# What a CARD domain-containing protein from Percomorphaceae asks of an antibody, one variant at a time

Target, a CARD domain-containing protein from Percomorphaceae: MADKELGAMRRRLVAQMSRELISQLLDDLLEDGVLNDGEKDAVLEENKSTADRAHCLVDTVIKKGDEASRKMISHLQHRDPTLYSSLC

Starting antibody Fv (VH is HC below, VL is LC, each numbered sequentially): VH: EVQLQQSGAELVKPGASVKLSCTASGFPSVMNLIHWVKQRPEQGLEWIGRIHLEDGVAKYDPKFQGKATITADTSSNAAYLQLSSLTSEDTAVYFCARLGVPEEYWGQGTLVTVSS VL: DIVLTQSPASLAVSLGQRATISCRASESVTSGGINYLHWYQQKPGQPPKLLIYRGSNLQSGIPTRFSGSGSRTDFTLTINPVEADDVATYYCQQKRPTRVAFGGGTKLEIK

Modelled complex:
């Protein structure tokens, strides 16, 4: 299940995602409808550190289930294939 | 199968209102972001706005504020476009679309004709 | 507000030749190496059909004679060779999280 796969990556994603990658993933997920505007804004406005933003993003997507998690993993692989490979 | 099914053509009088529907199938309702697009006869595409079905929050192009109202019914996985105070300028085909990339889907459009 | 300016507004091309359609954005639509610029084909009585996404990626089921290039503010759709089935209007589109903009369209005809 993609939500379990994403959950297994959580700790390393929180440690390693850049602020720019987080912003790009937020835009991708909003475009897909995985996130709504309030959820994107919450990640950016309620979380000051890069790590906190990554944590909030990953947890929000996991809570939305398997299909949402699959979308995030696909976007991560497309945007940062080196990071993606290191997490497998 | 993923589909966007739009309501049928409308013939309406000036000054009236009309409500168009767009029903999505094959999408999770929590992931459904529906856009509305206007196309006047032999003219280009104009973005009206969008709505996320999960929270029912719509956003609009400013020039459609007051003309268009976009709503959602999460239980039926549907979005609606209401057009008020109709004039001849509102005669157009109205499309709904899910504009994700690469997975993008368009309804077939609903023709609205405003005629006395 | 991002404005997309397409040129030309109409284009007549002989069968077997190359058609080139330009889209210029009023500000960069490139972020993190990703182009938020897409190309659509629309035939009369039909909804628009996605051809090229993110500047240069060919949509599934679209013939390889369609290609896209460019970055930042200047983008090009190329059809080579042009076939009779390509008679349509072509639109560029920019989609950022809260805004969608379309170009004015380019009508392609066979000469």
């Amino acid at each position: 299940m993609a939500d379990k796969e994403l959950g297994a990556m959580r700790r390393r994603l929180v440690a390693q995602m850049s602020r720019e990658l987080i912003s790009q993933l937020l835009d991708d997920l909003l475009e897909d409808g995985v996130l709504n505007d309030g959820e994107k804004d919450a990640v950016l406005e309620e979380n000051k550190s890069t790590a906190d933003r990554a944590h909030c993003l990953v947890d929000t997507v996991i809570k939305k289930g398997d299909e949402a998690s699959r979308k995030m993993i696909s976007h991560l692989q497309h945007r940062d294939p080196t990071l993606y490979s290191s997490l497998c | 199968e993923v589909q966007l099914q739009q309501s049928g053509a409308e013939l309406v009088k000036p000054g009236a209102s009309v409500k168009l529907s767009c029903t999505a199938s094959g999408f999770p309702s929590v992931m459904n972001l529906i856009h509305w697009v206007k196309q006047r006869p032999e003219q280009g595409l104009e973005w009206i706005g969008r709505i996320h079905l999960e929270d029912g929050v719509a956003k609009y192009d400013p020039k459609f504020q007051g003309k268009a109202t976009i709503t959602a019914d999460t239980s039926s996985n549907a979005a609606y476009l209401q057009l008020s105070s109709l004039t001849s300028e509102d005669t157009a085909v109205y499309f709904c679309a899910r504009l994700g990339v690469p997975e993008e889907y368009w309804g077939q459009g609903t023709l609205v004709t405003v005629s006395s | 507000d991002i404005v997309l300016t397409q040129s030309p507004a109409s284009l007549a091309v002989s069968l077997g030749q190359r058609a080139t359609i330009s889209c210029r954005a009023s500000e960069s639509v490139t972020s993190g190496g990703i182009n938020y610029l897409h190309w659509y084909q629309q035939k009369p009585g039909q909804p628009p059909k996605l051809l090229i996404y993110r500047g240069s990626n060919l949509q599934s089921g679209i013939p390889t004679r369609f290609s896209g290039s460019g970055s930042r503010t200047d983008f090009t759709l190329t059809i080579n060779p042009v076939e009779a089935d390509d008679v349509a209007t072509y639109y560029c589109q920019q989609k950022r999280p809260t805004r969608v903009a379309f170009g004015g369209g380019t009508k392609l005809e066979i000469k």

The structures and the binding outcomes below are all computed by a prediction model; none of them has been measured.

## 1. HC L33G with HC H52F

The interaction made by the L33G/H52F variant is predicted to lose a lot of strength against the starting design, which stays the best design so far. In that design, HC H52 in CDR-H2 hydrogen-bonds to the backbone of target G33 and packs against G33 and N36. HC L33 in CDR-H1 makes only light contact with target L30, E31 and G33. The variant has no reliable predicted placement, so its new contacts can't be read. F52 can't make a side-chain hydrogen bond and G33 on HC has no side chain to pack, so either change could plausibly hurt.

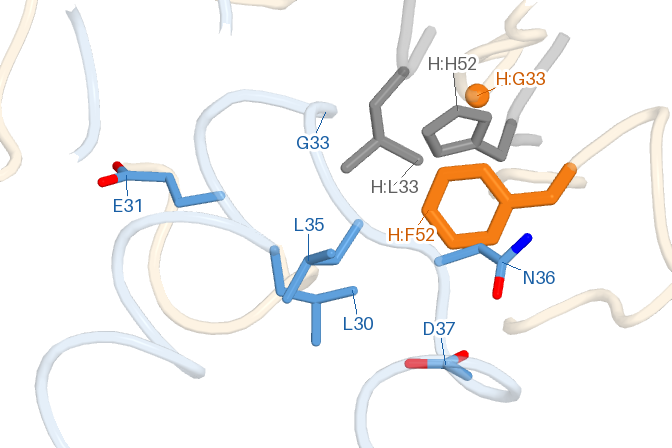
Close-up of HC L33G and H52F near target L30, E31, G33, L35, N36 and D37, with the old side chains gray, the new ones orange and the target's residues blue. In every panel, a dashed line is a polar contact in that particular model; the discussion ignores those that don't recur across predictions.

## 2. HC H52Y with HC L99V

Predicted binding affinity following H52Y and L99V turns out far lower, so neither change is kept. H52 again starts with its hydrogen bond to the G33 backbone and its packing on G33 and N36. L99, in CDR-H3, only grazes target E31. Tyrosine is polar as well as aromatic, but it is bulkier than histidine, which may be a problem here. That is a guess: the model doesn't place this variant dependably, and L99V is there too.

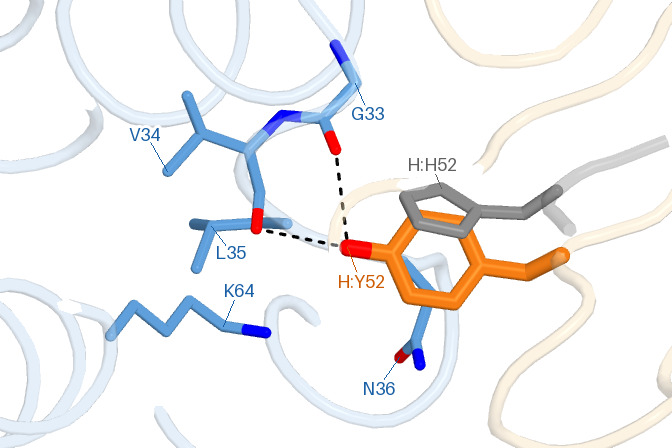
Close-up of HC H52Y with target G33, V34, L35, N36 and K64.

## 3. HC M31K with HC H52N

The M31K/H52N variant, modelled in complex with the target, is seemingly a much weaker binder. The best design so far is still the starting one. There, HC M31 in CDR-H1 packs on target V34, E67, A68 and K71, while H52 holds G33 and N36. M31K puts a positive charge into a neighborhood that contains K71 but also E67, so charge alone doesn't settle the matter. N52 is polar and smaller than histidine. With no trustworthy placement, the contacts don't say which change does the damage.

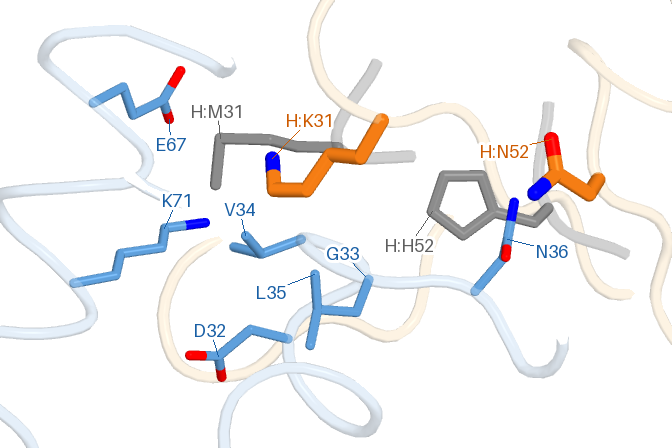
Close-up of HC M31K and H52N with target D32, G33, V34, L35, N36, E67 and K71.

## 4. HC G100S with LC S31V

The interaction made by the G100S/S31V variant is predicted to gain a lot of strength over the best design so far. Both changes are carried forward. HC G100 in CDR-H3 lightly touches target E31 and D32. S100 hydrogen-bonds to D32 and K71, packs on D32, and adds a backbone hydrogen bond to K71. LC S31 in CDR-L1 only brushes Q24 and R79, whereas V31 makes a backbone hydrogen bond to R79.

Elsewhere, HC K59 gains a salt bridge with target D37 and LC T98 packs on L30. HC M31 loses its packing on V34, and HC R98 loses its hydrogen bond to the D32 backbone but also its like-charge proximity to K71. A likely contributor is that serine offers a small polar side chain where glycine has none, though the two changes aren't separated.

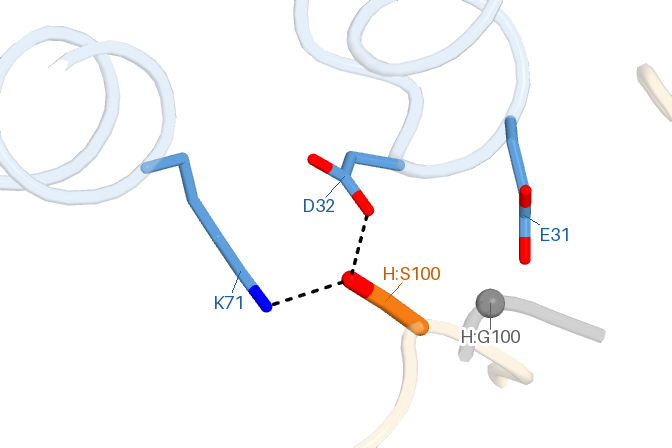
Close-up of HC G100S with target E31, D32 and K71.

## 5. HC S100R with LC G32D

Predicted binding affinity following S100R and G32D turns out far lower, and the best design so far keeps S100 and G32. S100 is the residue hydrogen-bonded to target D32 and K71. LC G32, in CDR-L1, lightly touches Q24 and R79. The variant's placement is too uncertain to list new contacts. One plausible reason is that arginine is large and positive, which suits D32 but not the nearby K71. An aspartate on LC near R79 sounds attractive on paper, yet the pair still fails in the prediction.

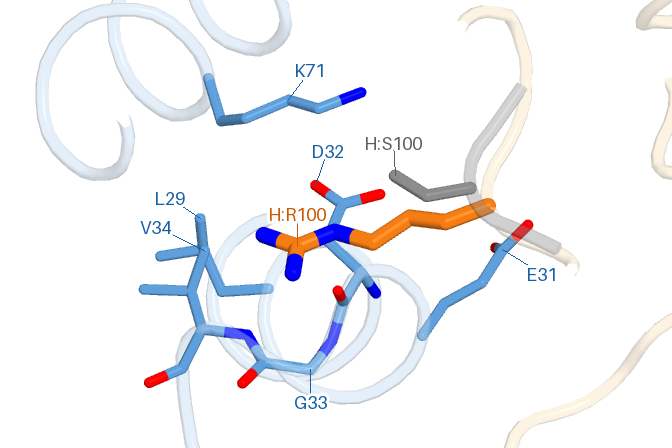
Close-up of HC S100R, laid onto the earlier design's pose, with target L29, E31, D32, G33, V34 and K71.

## 6. LC I34D with LC Y36V

The I34D/Y36V variant, modelled in complex with the target, is seemingly a weaker binder, so the best design so far is unchanged. LC I34 packs on target H78 and R79, and LC Y36 hydrogen-bonds to D28 and R79; both sit in CDR-L1. D34 keeps packing on R79 and forms a salt bridge with it, but loses H78. V36 has no lasting contact with the target.

The binder also settles differently: HC L33 now packs on E31, but HC K59 loses its salt bridge with D37, and HC S100 loses its packing on D32 and its hydrogen bond to K71. The new salt bridge probably doesn't pay for those HC losses.

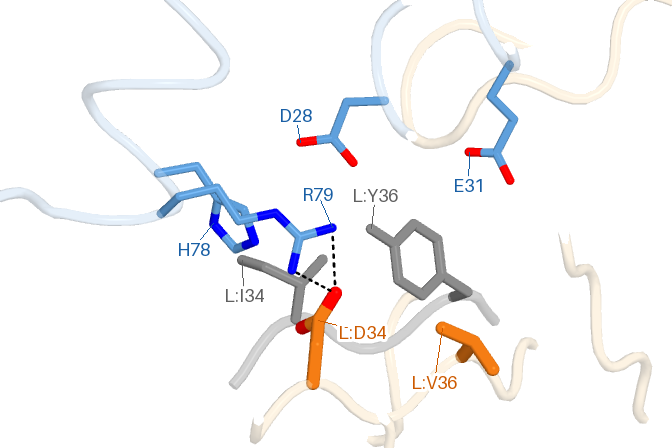
Close-up of LC I34D and Y36V with target D28, E31, H78 and R79.

## 7. HC R50Q with HC P102D

The interaction made by the R50Q/P102D variant is predicted to lose a lot of strength against the best design so far, which stands. HC R50 in CDR-H2 forms a salt bridge with target D37; Q50 makes no lasting contact. HC P102 in CDR-H3 barely meets K71, while D102 hydrogen-bonds to Q24 and forms a salt bridge with R79.

The binding position moves, S100 loses its hydrogen bonds to D32 and K71, and LC T98 comes off L30. Glutamine is uncharged and can't replace the salt bridge to D37, which is a reasonable partial explanation.

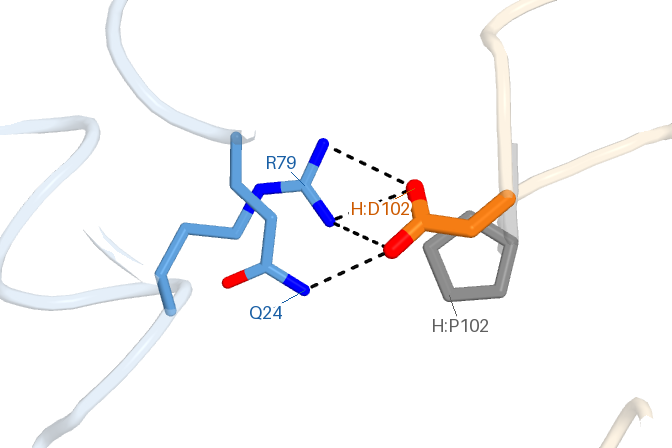
Close-up of HC P102D, with the old binder laid onto the new pose, and target Q24 and R79.

## 8. HC S29F with LC Y36S

Predicted binding affinity following S29F and Y36S turns out higher, and both changes are carried forward. The contacts don't readily explain it. HC position 29, in CDR-H1, has no lasting target contact as serine or as phenylalanine. LC Y36 gives up its hydrogen bonds to target D28 and R79, and S36 makes none in their place. The one other difference is that HC E103 no longer sits close to the like-charged E67, which may help a little. At least in this pairing, the Y36 hydrogen bonds look dispensable.

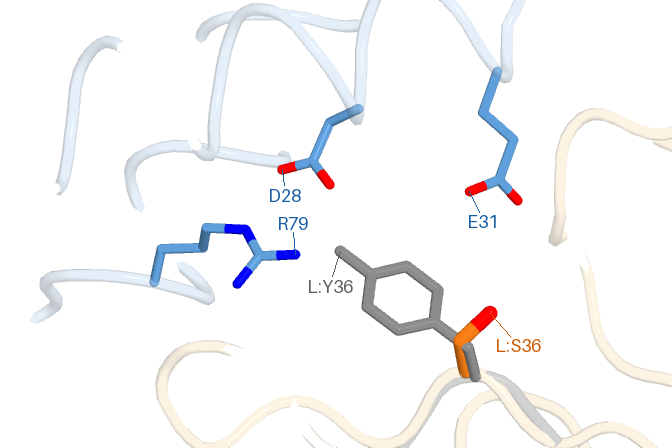
Close-up of LC Y36S with target D28, E31 and R79.

## 9. HC E54L with LC I34F

The E54L/I34F variant, modelled in complex with the target, is seemingly a much weaker binder. The best design so far keeps E54 and I34. HC E54 in CDR-H2 forms a salt bridge with target K64, despite lying near the like-charged E39. L54 has no lasting contact. On LC, F34 packs on H78 and R79 just as I34 does. The visible loss is therefore at E54, where uncharged leucine can't pair with K64, although a subtler cost from F34 isn't ruled out.

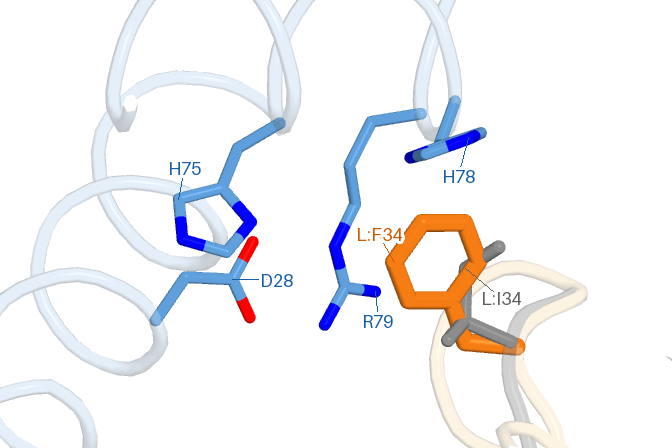
Close-up of LC I34F with target D28, H75, H78 and R79.

## 10. HC R50I with HC L99E

The interaction made by the R50I/L99E variant is predicted to lose a lot of strength against the best design so far, which is retained. R50 begins with its salt bridge to target D37, and L99 with a light touch on E31. No dependable placement comes out for the variant. Still, the charges suggest a reason: isoleucine can't pair with D37, and E99 brings a negative charge towards the negative E31. The two effects can't be told apart.

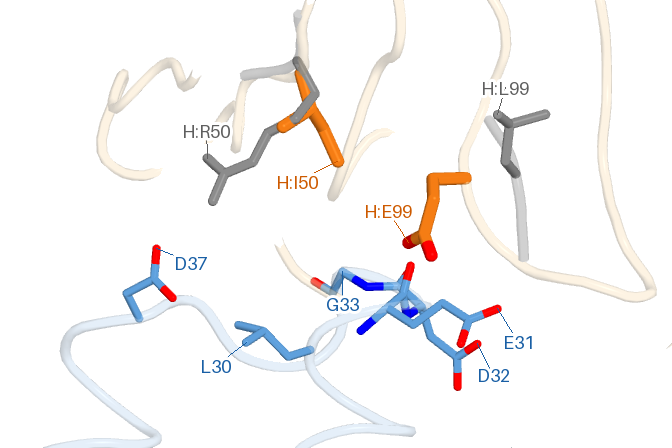
Close-up of HC R50I and L99E, laid onto the earlier design's pose, with target L30, E31, D32, G33 and D37.

## 11. HC R50K with HC D55N

Predicted binding affinity following R50K and D55N turns out far lower, so the best design so far holds. K50 keeps the positive charge but loses the contact with target D37. HC N55, also in CDR-H2, packs on N36 as D55 does.

There are gains: HC L33 packs on G33, S100 adds a backbone hydrogen bond to K71, and LC R54 hydrogen-bonds to H75. LC T98 loses L30. It seems a positive charge at position 50 isn't enough by itself; arginine's larger side chain may matter too.

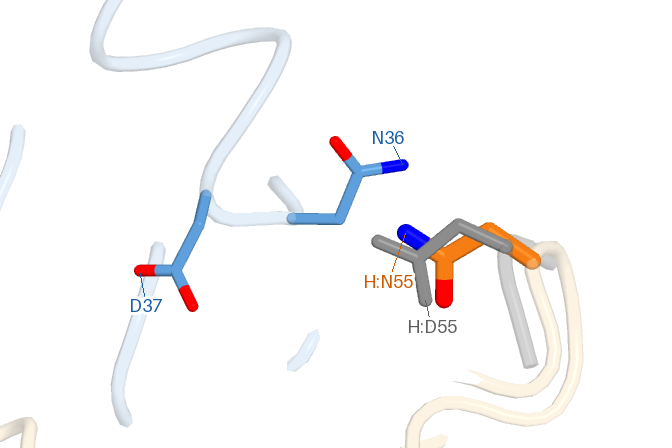
Close-up of HC D55N with target N36 and D37.

## 12. HC S100Q with LC P97T

The S100Q/P97T variant, modelled in complex with the target, is seemingly a much weaker binder, and the best design so far doesn't change. S100 hydrogen-bonds to target D32 and K71 and packs on D32. Q100 still packs on D32 and hydrogen-bonds to its backbone, but no longer reaches K71. LC P97 in CDR-L3 packs on D27 and L30; T97 only skims D27. HC E103 also ends up near the like-charged E67. Glutamine is polar like serine but larger, so size may count at position 100, with the P97T loss as a second suspect.

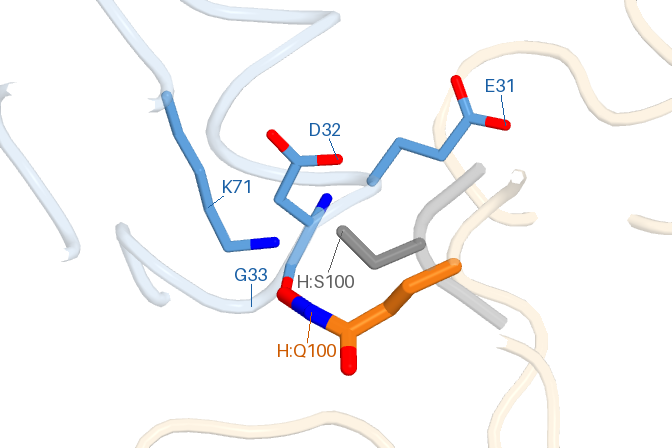
Close-up of HC S100Q with target E31, D32, G33 and K71.

## 13. HC K59R with LC P97F

The interaction made by the K59R/P97F variant is predicted to lose strength against the best design so far, which stays in place. HC R59 in CDR-H2 keeps the salt bridge with target D37, as its matching charge would suggest. LC F97 drops the packing on L30 and only lightly meets D27. HC L33 gains packing on G33, while HC E103 comes near the like-charged E67. The lost P97 packing is the clearest debit, perhaps because phenylalanine is too bulky for the spot.

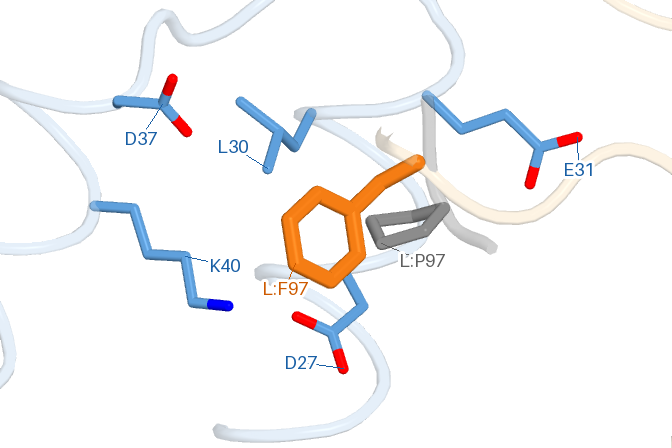
Close-up of LC P97F with target D27, L30, E31, D37 and K40.

## 14. LC G32L with LC K95R

Predicted binding affinity following G32L and K95R turns out lower, and neither change is adopted. LC R95 in CDR-L3 packs on target E31 and forms a salt bridge with it, just as K95 does. LC L32 goes from a light touch on Q24 and R79 to packing on E20 and Q24. LC V31 also packs on Q24, and LC R54 hydrogen-bonds to H75, but P97 loses L30. More contact isn't better here, possibly because greasy leucine gains little beside polar E20 and Q24.

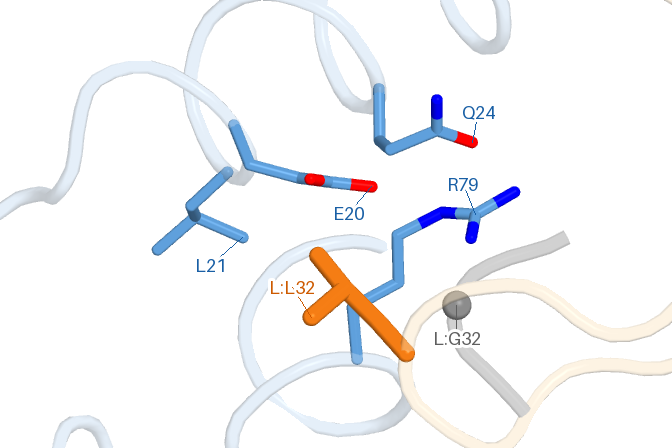
Close-up of LC G32L with target E20, L21, Q24 and R79.

## 15. HC L33V with LC R54I

The L33V/R54I variant, modelled in complex with the target, is seemingly a much weaker binder, so the best design so far remains. HC L33 lightly touches target L30, E31 and G33. LC R54 in CDR-L2 hydrogen-bonds to H78. Isoleucine can't make that bond, which may be part of the cost. Valine is only slightly smaller than leucine, but the variant lacks a reliable placement, so its share is unknown.

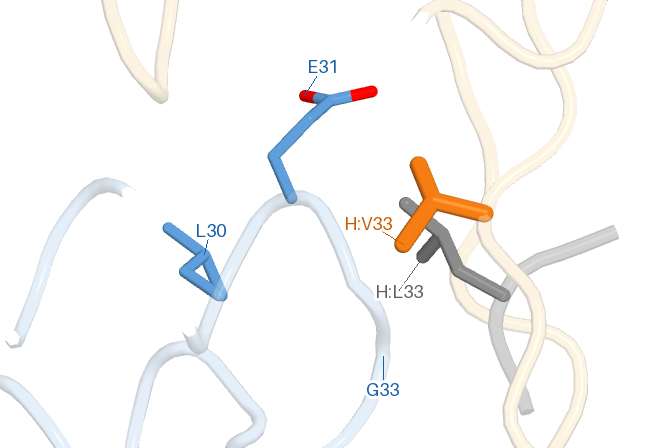
Close-up of HC L33V with target L30, E31 and G33.

## 16. HC M31Y with HC S100R

The interaction made by the M31Y/S100R variant is predicted to lose a lot of strength against the best design so far, which is kept. HC Y31 packs on target K64, as M31 now does. R100 packs on D32 and K71 and forms a salt bridge with E67, but its positive charge lies close to K71.

HC L33 gains packing on E31 and G33, and H52 gains a hydrogen bond to the L35 backbone, while LC T98 loses L30. Repulsion between R100 and K71, along with the loss of serine's hydrogen bonds, is a plausible reason that the extra contacts don't help.

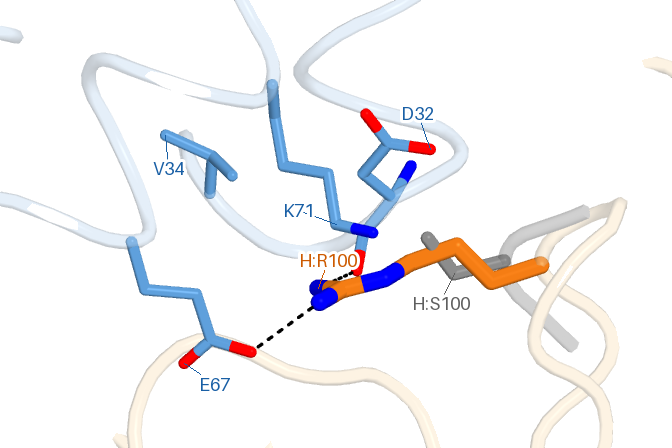
Close-up of HC S100R with target D32, V34, E67 and K71.

## 17. HC H52I with LC P97N

Predicted binding affinity following H52I and P97N turns out far lower, and both changes are dropped. H52 is hydrogen-bonded to the target G33 backbone and packed on G33 and N36; P97 packs on D27 and L30. Isoleucine can't make a side-chain hydrogen bond, and asparagine is more polar than proline beside L30. Either could contribute, but no dependable placement exists to check.

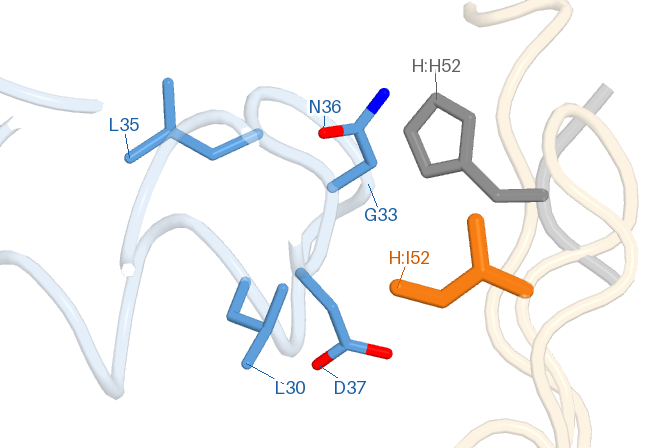
Close-up of HC H52I with target L30, G33, L35, N36 and D37.

## The best design overall

The best design is the one from variant 8, carrying HC S29F and G100S with LC S31V and Y36S. It is predicted to bind far more strongly than the start.

Final sequences: VH: EVQLQQSGAELVKPGASVKLSCTASGFPFVMNLIHWVKQRPEQGLEWIGRIHLEDGVAKYDPKFQGKATITADTSSNAAYLQLSSLTSEDTAVYFCARLSVPEEYWGQGTLVTVSS VL: DIVLTQSPASLAVSLGQRATISCRASESVTVGGINSLHWYQQKPGQPPKLLIYRGSNLQSGIPTRFSGSGSRTDFTLTINPVEADDVATYYCQQKRPTRVAFGGGTKLEIK

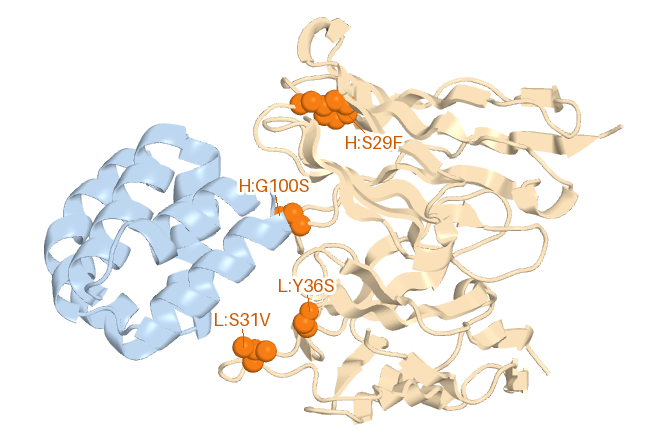
The whole final complex, target pale blue and binder pale orange, with the side chains that differ from the start as orange spheres.

## What this target wants from a binder

The predictions favor matching charges around the edges. HC R50 faces target D37, and Q, I and K all fare far worse there, each with a partner change. HC E54 pairs with K64, and its one replacement, leucine, loses that bond. HC K59 and LC K95 pair with D37 and E31; arginine preserves both contacts, though neither variant improves.

At the center, they favor a small polar residue at HC 100, between D32 and K71. Serine arrives with a large predicted gain, while R and Q both go with large losses. Keep H52 against G33 and N36: F, Y, N and I all fail in company, so neither aromaticity nor polarity alone seems to be enough.

On LC, keep P97 for packing on D27 and L30, since T, F and N all come with weaker predictions. A hydrophobic residue at 34 suits H78 and R79, but Y36 appears dispensable. Avoid extra positive charge near K71, negative charge towards E31, and trading established contacts for new ones: several variants gain a salt bridge or packing and are still predicted to bind worse. Because every variant pairs two changes, treat these as leanings rather than rules.